The target is a STAS domain-containing protein from Candidatus Cloacimonadota, possibly one domain of a longer chain: MNIELSLDGKVAKMKIDGILNSKNAYLLQEKLTEVLNSDATLLELDLLDCRNISSTGIGKILLFYKDFITKGGEIEVVRSSNSVYELFSMLKLNQLFTVNLG

The starting binder is a nanobody: QVQLQESGGGLVQAGGSLRLSCAASGRTDIVKFMGWFRKAPGKEREFVAAIRWIYDVAYYADSVKGRFAFSRDNAKNTVYLQMNSLKPEDTAVYYCVAITSVSLRDLTRGQYAYWGQGTQVTVSS

Predicted complex (target, then binder):
Amino acid sequence: MNIELSLDGKVAKMKIDGILNSKNAYLLQEKLTEVLNSDATLLELDLLDCRNISSTGIGKILLFYKDFITKGGEIEVVRSSNSVYELFSMLKLNQLFTVNLG
Amino acid sequence: QVQLQESGGGLVQAGGSLRLSCAASGRTDIVKFMGWFRKAPGKEREFVAAIRWIYDVAYYADSVKGRFAFSRDNAKNTVYLQMNSLKPEDTAVYYCVAITSVSLRDLTRGQYAYWGQGTQVTVSS
Repeated sequence: MNIELSLDGKVAKMKIDGILNSKNAYLLQEKLTEVLNSDATLLELDLLDCRNISSTGIGKILLFYKDFITKGGEIEVVRSSNSVYELFSMLKLNQLFTVNLG
Repeated sequence: QVQLQESGGGLVQAGGSLRLSCAASGRTDIVKFMGWFRKAPGKEREFVAAIRWIYDVAYYADSVKGRFAFSRDNAKNTVYLQMNSLKPEDTAVYYCVAITSVSLRDLTRGQYAYWGQGTQVTVSS
């Protein structure tokens, strides 16, 4: 599992490659904390090469989302794998932020 | 599918206060934000304030921050905009809006929106 983060003023771009599970979810939390402490107000998540996300990983995203929106932030999943798109739809995360397929 | 009824506009002296209200009916289950835009003569319609329905997080245009405050009642289908320290440049028709997109960009651009009929706010110097 690899996470790339780029901070460009008000936009953070994050790419997650591989499987996000309970053992590596702390890496996601560290990167999300970096975004929260930055000037970014938009997080663009690229999940195209993310094959699966555990409930621990989902929990980290939701805790971040709650804090990020209070500073005027928003999340956009700019593209996702079929499995992640279906998971986010089933969990109704697409009712909280934009989730794009492919 | 979403109907909006505004009230609370009027004439007030500079430095005064008004409270706008907006009641939503119909398919309120699809609403993600409720808020206000305003249109002054000779200007484009502009975003004023909104509340995200989940977690009740409010957003304000820079020109109104600290002066305007958003709230909603227990019914969850009615929102209020308390407008304090009013200035002549706040004079406009204020439109209640219900946004069905989750995107903050769509909110501030008034996209995927249902609009009220508008209520006049006039601030005299």

Nothing here is measured in a lab: the structures are computed, and each effect is judged from a prediction model's score for the interface. Numbering runs sequentially along each chain, rather than by an antibody scheme.

The site combines the target's helical residues Tyr65, Lys66, Ile69, Thr70, Gln95 and Leu96 with strand residue Glu74 and loop residues Gly72 and Phe97. The nanobody's CDR2 lies mainly against the stretch from Tyr65 to Gly72, CDR3 reaches Glu74 and Gln95 to Phe97, and Lys32 in CDR1 hydrogen-bonds to Gln95. Every swap is in the binder, and the starting design is our first lead.

## Variant 1

We begin with Y55D, V57D and V102I, which are predicted to destabilize the complex severely. In CDR2, Tyr55 rests on the target's Tyr65, Lys66 and Ile69, and Val57 on Ile69 and Thr70. In CDR3, Val102 sits against Gln95, Leu96 and Phe97. The variant has no reliable pose. Putting carboxylates beside greasy Ile69 is plausibly costly, though the larger isoleucine may contribute.

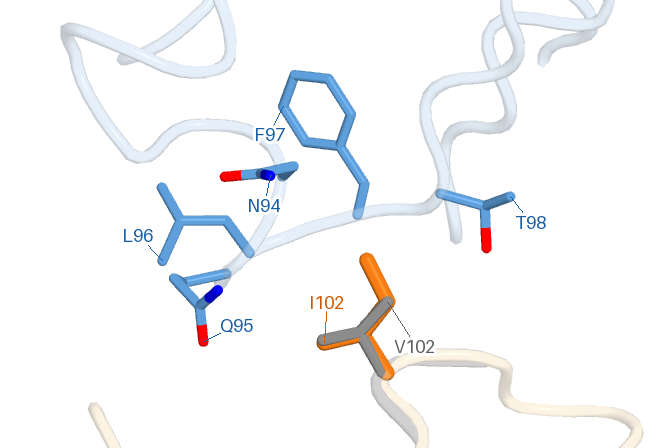
V102I, overlaid on the earlier pose near target residues Asn94 to Thr98, with the old side chain gray, the new one orange and the target blue. The close-ups each come from a single predicted structure, whose polar contacts are dashed; the description keeps to bonds found in a majority of the models.

## Variant 2

R52A, on its own, is far inferior by the score. Arg52 in CDR2 hydrogen-bonds to the target's Tyr65 and leans on Ile69. Alanine has neither the reach nor the polar tip for this, and the model can no longer place the binder with confidence. Something about the long side chain evidently matters.

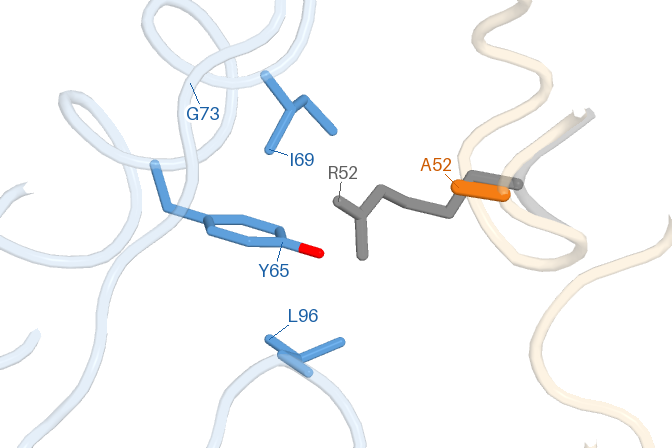
R52A, overlaid on the earlier pose beside the target's Tyr65, Ile69, Gly73 and Leu96.

## Variant 3

Next comes V57L, and the prediction is a strongly destabilized complex. Val57 fits against the target's Ile69 and Thr70. Leucine is also hydrophobic, but it is longer and branches farther from the backbone. That shape may be awkward in this version of CDR2, although without a trustworthy pose we cannot point to a clash.

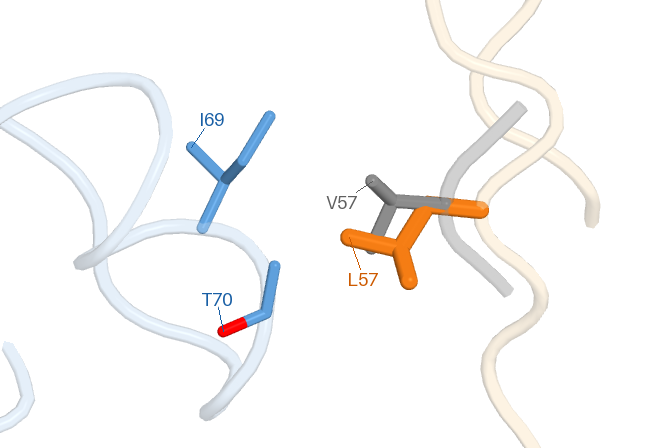
V57L with the target's Ile69 and Thr70.

## Variant 4

With R52K, Y59N and S103P, the variant falls far below the current lead. Lysine keeps the charge of Arg52 but lacks its broad guanidinium group. Tyr59 in CDR2 hydrogen-bonds to the backbone of the target's Ile69 and covers Gly72, a span asparagine would struggle to match. Ser103 in CDR3 only grazes Glu74 and Thr98, but proline could constrain the loop. No dependable pose emerges to separate these possibilities.

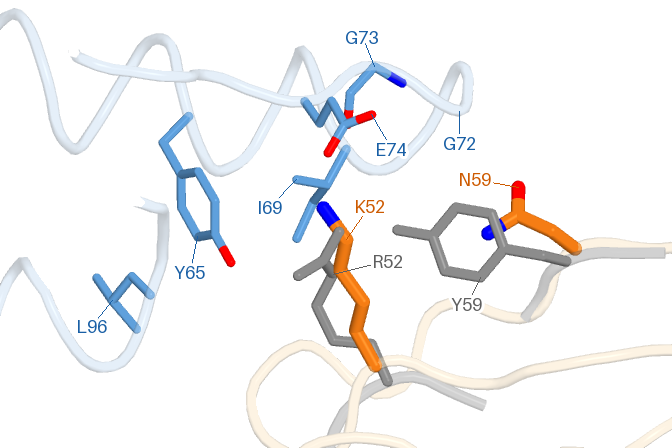
R52K and Y59N, overlaid on the earlier pose near the target's Tyr65, Ile69, Gly72 and Glu74.

## Variant 5

R52Q, Y59F and L104F together are much inferior by the score. Glutamine shortens and neutralizes position 52, while phenylalanine at 59 lacks the hydroxyl for bonding to the target's Ile69 backbone. Leu104 in CDR3 rests against the target's Glu74 and bonds to it through its own backbone, an arrangement a bulky ring might disturb. The binder's placement becomes uncertain, and any of the swaps could be responsible.

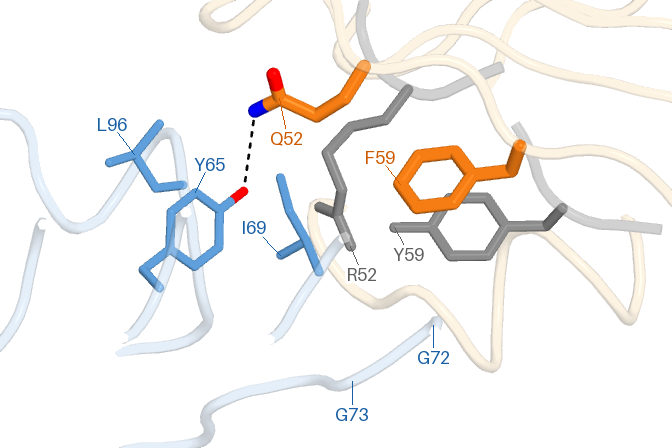
R52Q and Y59F near the target's Tyr65, Ile69 and Gly72.

## Variant 6

The single swap V102L is predicted to destabilize the complex. Leucine touches the same target residues as valine: Gln95, Leu96 and Phe97. Elsewhere, though, the binder's Arg52 loses its hydrogen bond to the target's Tyr65. Perhaps the extra bulk shifts the nanobody, so that a change in CDR3 is felt in CDR2.

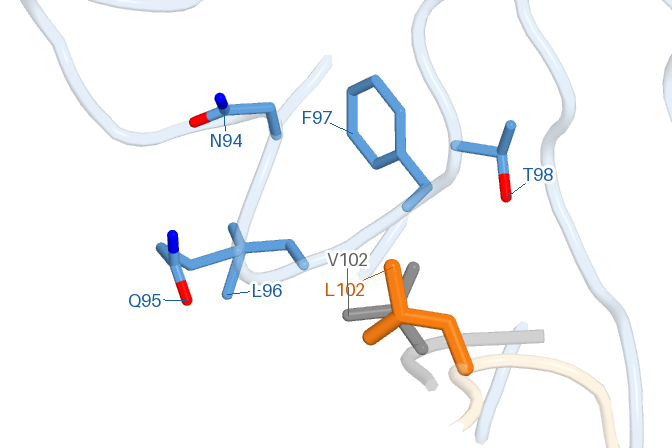
V102L against the target's stretch from Asn94 to Thr98.

## Variant 7

Now take V31T, Y55F and I99T: this variant is superior by the score and becomes the current lead. Phe55 keeps tyrosine's contacts with the target's Tyr65, Lys66 and Ile69, so the hydroxyl seems dispensable. Positions 31 in CDR1 and 99 in CDR3 have no lasting target contact before or after.

The gains appear at unchanged CDR3 residues. Ser103 now hydrogen-bonds to the target's Glu74, while Arg105 lies against Leu42 and bonds to Glu74 through its backbone. The loop may be seated better, but no single swap can take the credit.

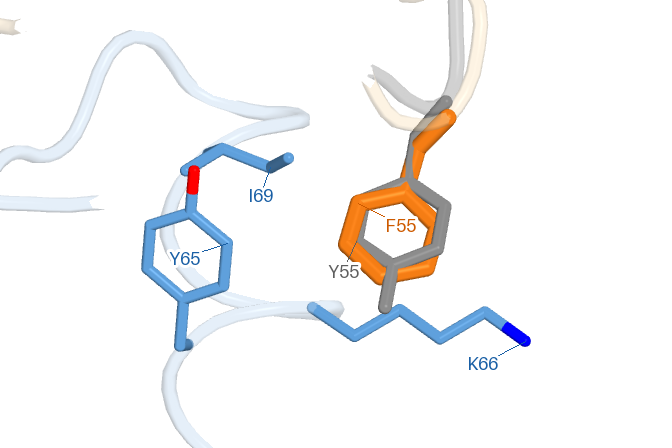
Y55F beside the target's Tyr65, Lys66 and Ile69.

## Variant 8

A large predicted destabilization follows Y59L, L104H and R105W. In the current lead, Leu104 touches the target's Gly72 and Glu74, and Arg105 forms salt bridges with Glu74 and Glu76. Tryptophan cannot pair with those acids, histidine makes position 104 more polar, and leucine at 59 cannot supply tyrosine's hydrogen bond. These are only candidate causes, since no convincing pose is found.

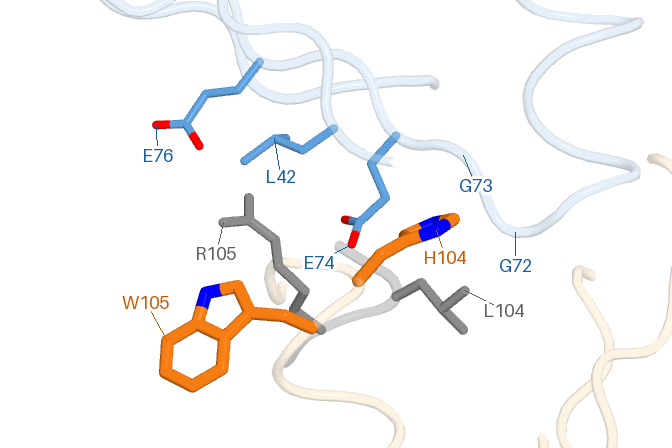
R105W and L104H, overlaid on the earlier pose near the target's Leu42, Gly72, Glu74 and Glu76.

## Variant 9

S103T, L104M and R105Y leave the design far inferior by the score. All fall in the CDR3 segment that holds the target's Glu74. Threonine retains a hydroxyl and methionine stays hydrophobic, but both alter the shape, and tyrosine gives up the positive charge. The model cannot settle on a placement, which suggests this segment is hard to remodel all at once.

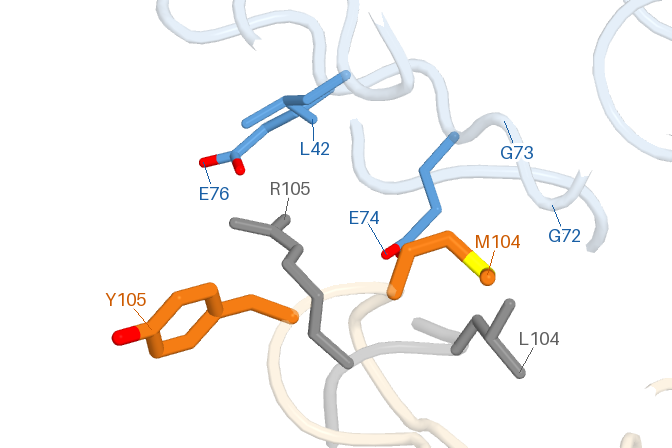
L104M and R105Y, overlaid on the earlier pose by the target's Leu42, Gly72, Glu74 and Glu76.

## Variant 10

Combining I54T, S103N and R105S is predicted to destabilize the complex greatly. Thr54 in CDR2 still touches the target's Leu96, as isoleucine did. Asn103, however, hydrogen-bonds to Thr98 instead of Glu74. Ser105 only brushes Glu74, losing arginine's salt bridges, backbone bond and contact with Leu42, and the binder's Leu104 leaves Gly72. A loosened hold around Glu74 is the likeliest explanation.

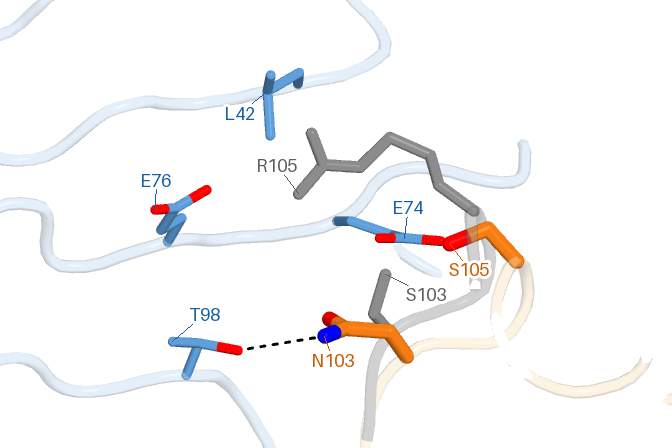
R105S and S103N with the target's Leu42, Glu74, Glu76 and Thr98.

## Variant 11

For F55L, Y59I and S103V, the score is far poorer. Leucine replaces the flat ring lying on the target's Tyr65, Lys66 and Ile69. The other swaps remove the hydroxyls that bond to Ile69's backbone and to Glu74. No firm pose results, and we can only infer that aliphatic side chains are poor stand-ins for some of these groups.

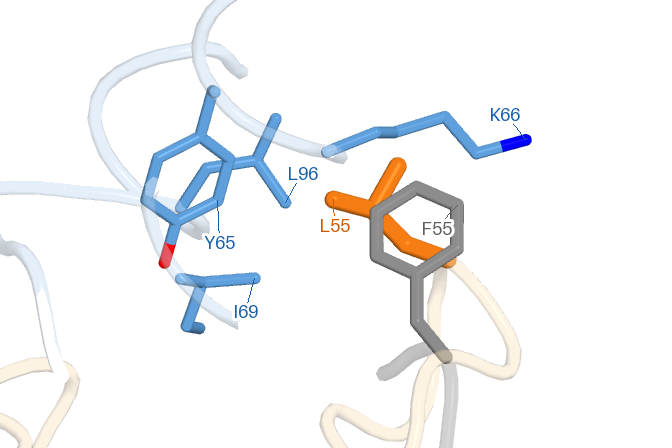
F55L near the target's Tyr65, Lys66, Ile69 and Leu96.

## Variant 12

F55Y, Y59S and V102A are predicted to destabilize the complex sharply, with no credible pose. Tyrosine at 55 worked in the starting design, so suspicion falls on the others. Serine is probably too short to reach the target's Ile69 backbone from position 59, and alanine would leave less surface against Gln95, Leu96 and Phe97.

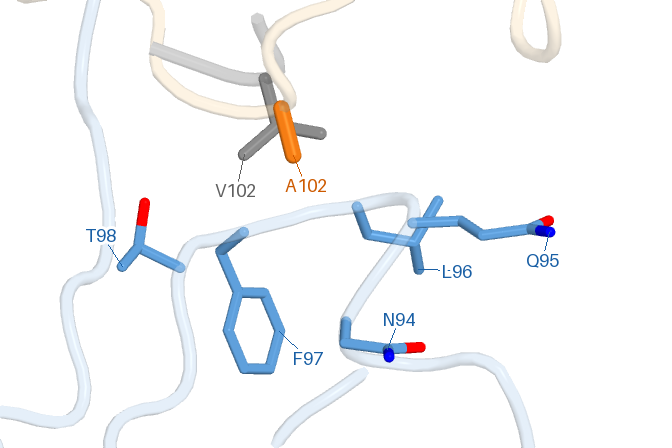
V102A facing the target's Asn94 to Thr98.

## Variant 13

W53L, D56G and V57L, all in CDR2, are predicted to stabilize the complex, and all are carried forward. In the previous lead, Val57 touches only the target's Ile69, whereas Leu57 reaches Thr70 too. Positions 53 and 56 make no persistent contact either way. Meanwhile, the binder's Ile54 eases off Leu96, and Phe55 leaves Lys66.

Recall that V57L alone fared very badly in the starting design. Flexible Gly56 or smaller Leu53 may let the loop accommodate it, though the swaps inherited from variant 7 could also matter.

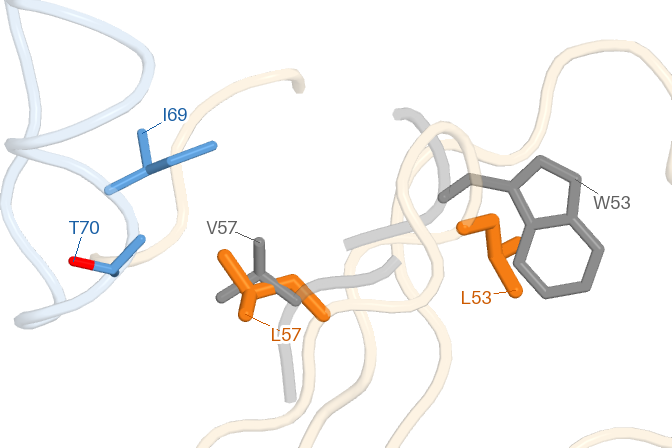
V57L and W53L, with the target's Ile69 and Thr70.

## Variant 14

D106E proves superior by the score and gives us a new lead. This CDR3 swap keeps the negative charge and adds a methylene. Neither side chain holds a steady contact with the target, so the contacts do not explain the gain. An indirect effect on the loop is possible.

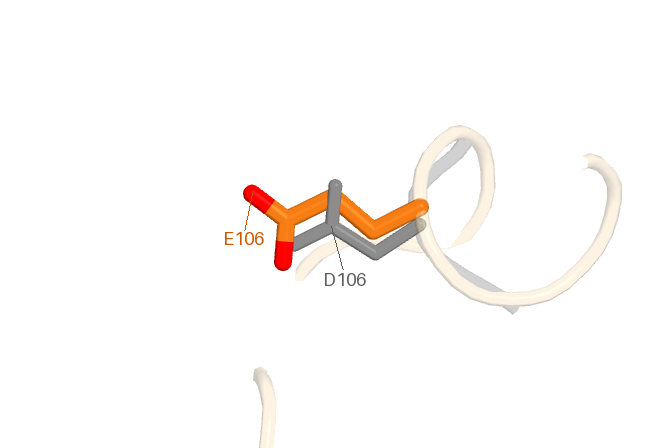
D106E, with no target residue near enough to draw.

## Variant 15

The set Y59I, V102P and S103N is heavily inferior by the score. Isoleucine cannot reproduce tyrosine's bond to the target's Ile69 backbone. Proline restricts the CDR3 backbone where valine meets Gln95 to Phe97, and asparagine replaces the serine bonded to Glu74. Both loops are disturbed together, and the pose is too uncertain to assign blame.

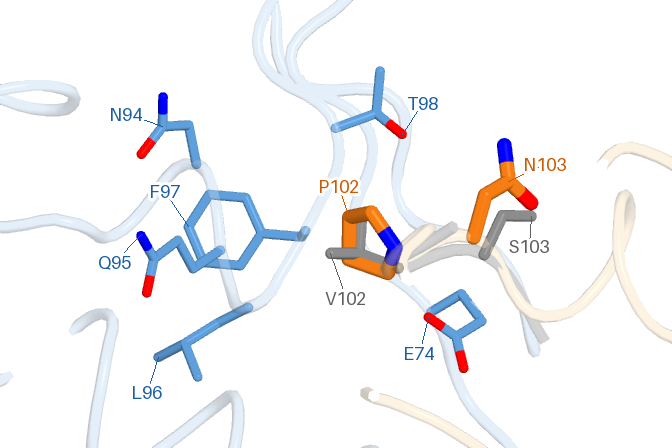
V102P and S103N near the target's Glu74 and Asn94 to Thr98.

## Variant 16

Under K32A, I54P and Y59M, the complex is predicted to be much less stable. By now Lys32 and Ile54 only skim the target's Gln95 and Leu96, respectively, while Tyr59 retains its hold on Ile69 and Gly72. Losing that ring and hydroxyl is a plausible cause, but proline could also distort CDR2. There is no reliable pose to tell us.

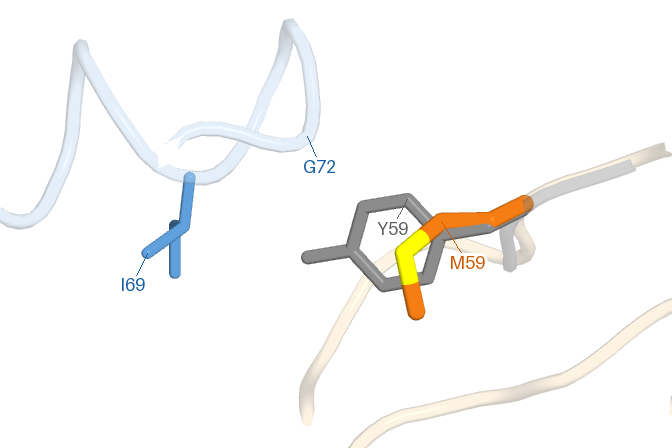
Y59M, overlaid on the earlier pose by the target's Ile69 and Gly72.

## Variant 17

R52V, Y59Q and R105H come out far inferior to the current lead. In that lead, Arg52 rests on the target's Ile69, and Arg105 on Leu42 and Glu74. Both replacements are shorter, and glutamine lacks the ring that Tyr59 lays over Gly72. Lost packing may be why the binder cannot be confidently placed.

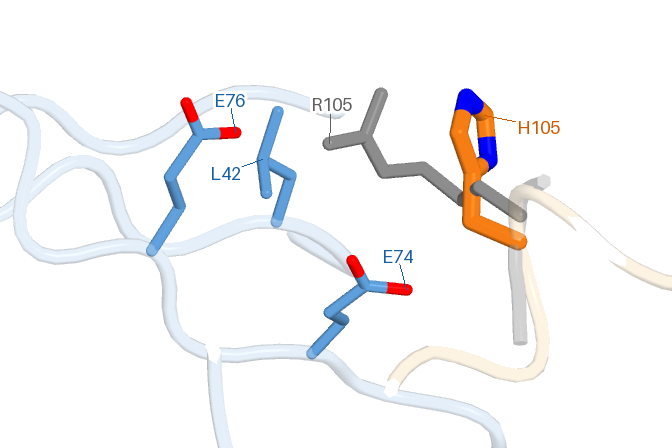
R105H, overlaid on the earlier pose near the target's Leu42, Glu74 and Glu76.

## What the target wants

The best design is variant 14, carrying V31T, W53L, Y55F, D56G, V57L, I99T and D106E. It is far superior to the start by the score, and its interface is confidently predicted.

Its sequence is: QVQLQESGGGLVQAGGSLRLSCAASGRTDITKFMGWFRKAPGKEREFVAAIRLIFGLAYYADSVKGRFAFSRDNAKNTVYLQMNSLKPEDTAVYYCVATTSVSLRELTRGQYAYWGQGTQVTVSS

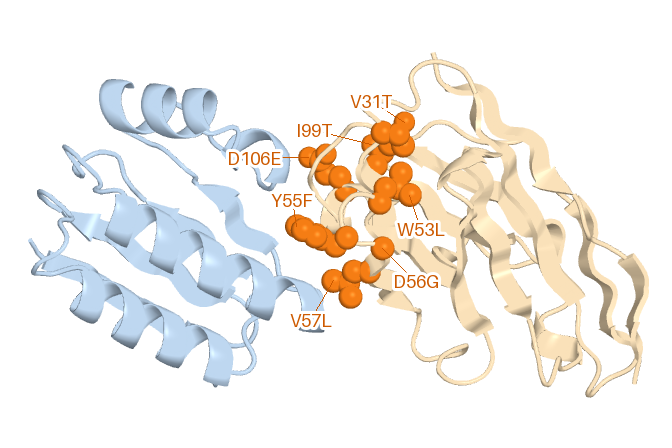
The final complex, with the target pale blue, the binder pale orange and side chains that differ from the start as orange spheres.

The predictions favor a CDR2 gathered around the target's Ile69. That means long Arg52, an aromatic ring at 55 that also meets Tyr65, and a hydrophobic residue at 57, with leucine succeeding only in the altered loop. Tyr59 adds a hydroxyl for Ile69's backbone and a ring for Gly72. Every variant replacing it fares badly, though none changes it alone.

In CDR3, they favor compact Val102 against the target's Gln95, Leu96 and Phe97. Glu74 is held by the small hydroxyl side chain of Ser103 and the backbones of Leu104 and Arg105, whose side chains reach Gly72 and Leu42, respectively. Glutamate is preferred to aspartate at 106, despite making no steady contact.

The clearest things to avoid are alanine at 52 and leucine at 102. The combined swaps also caution against acids beside the target's Ile69, prolines at the interface, and reshaping binder positions 103 to 105. Each predicted improvement includes a swap at a position with no steady target contact, so the residues supporting the loops deserve attention too.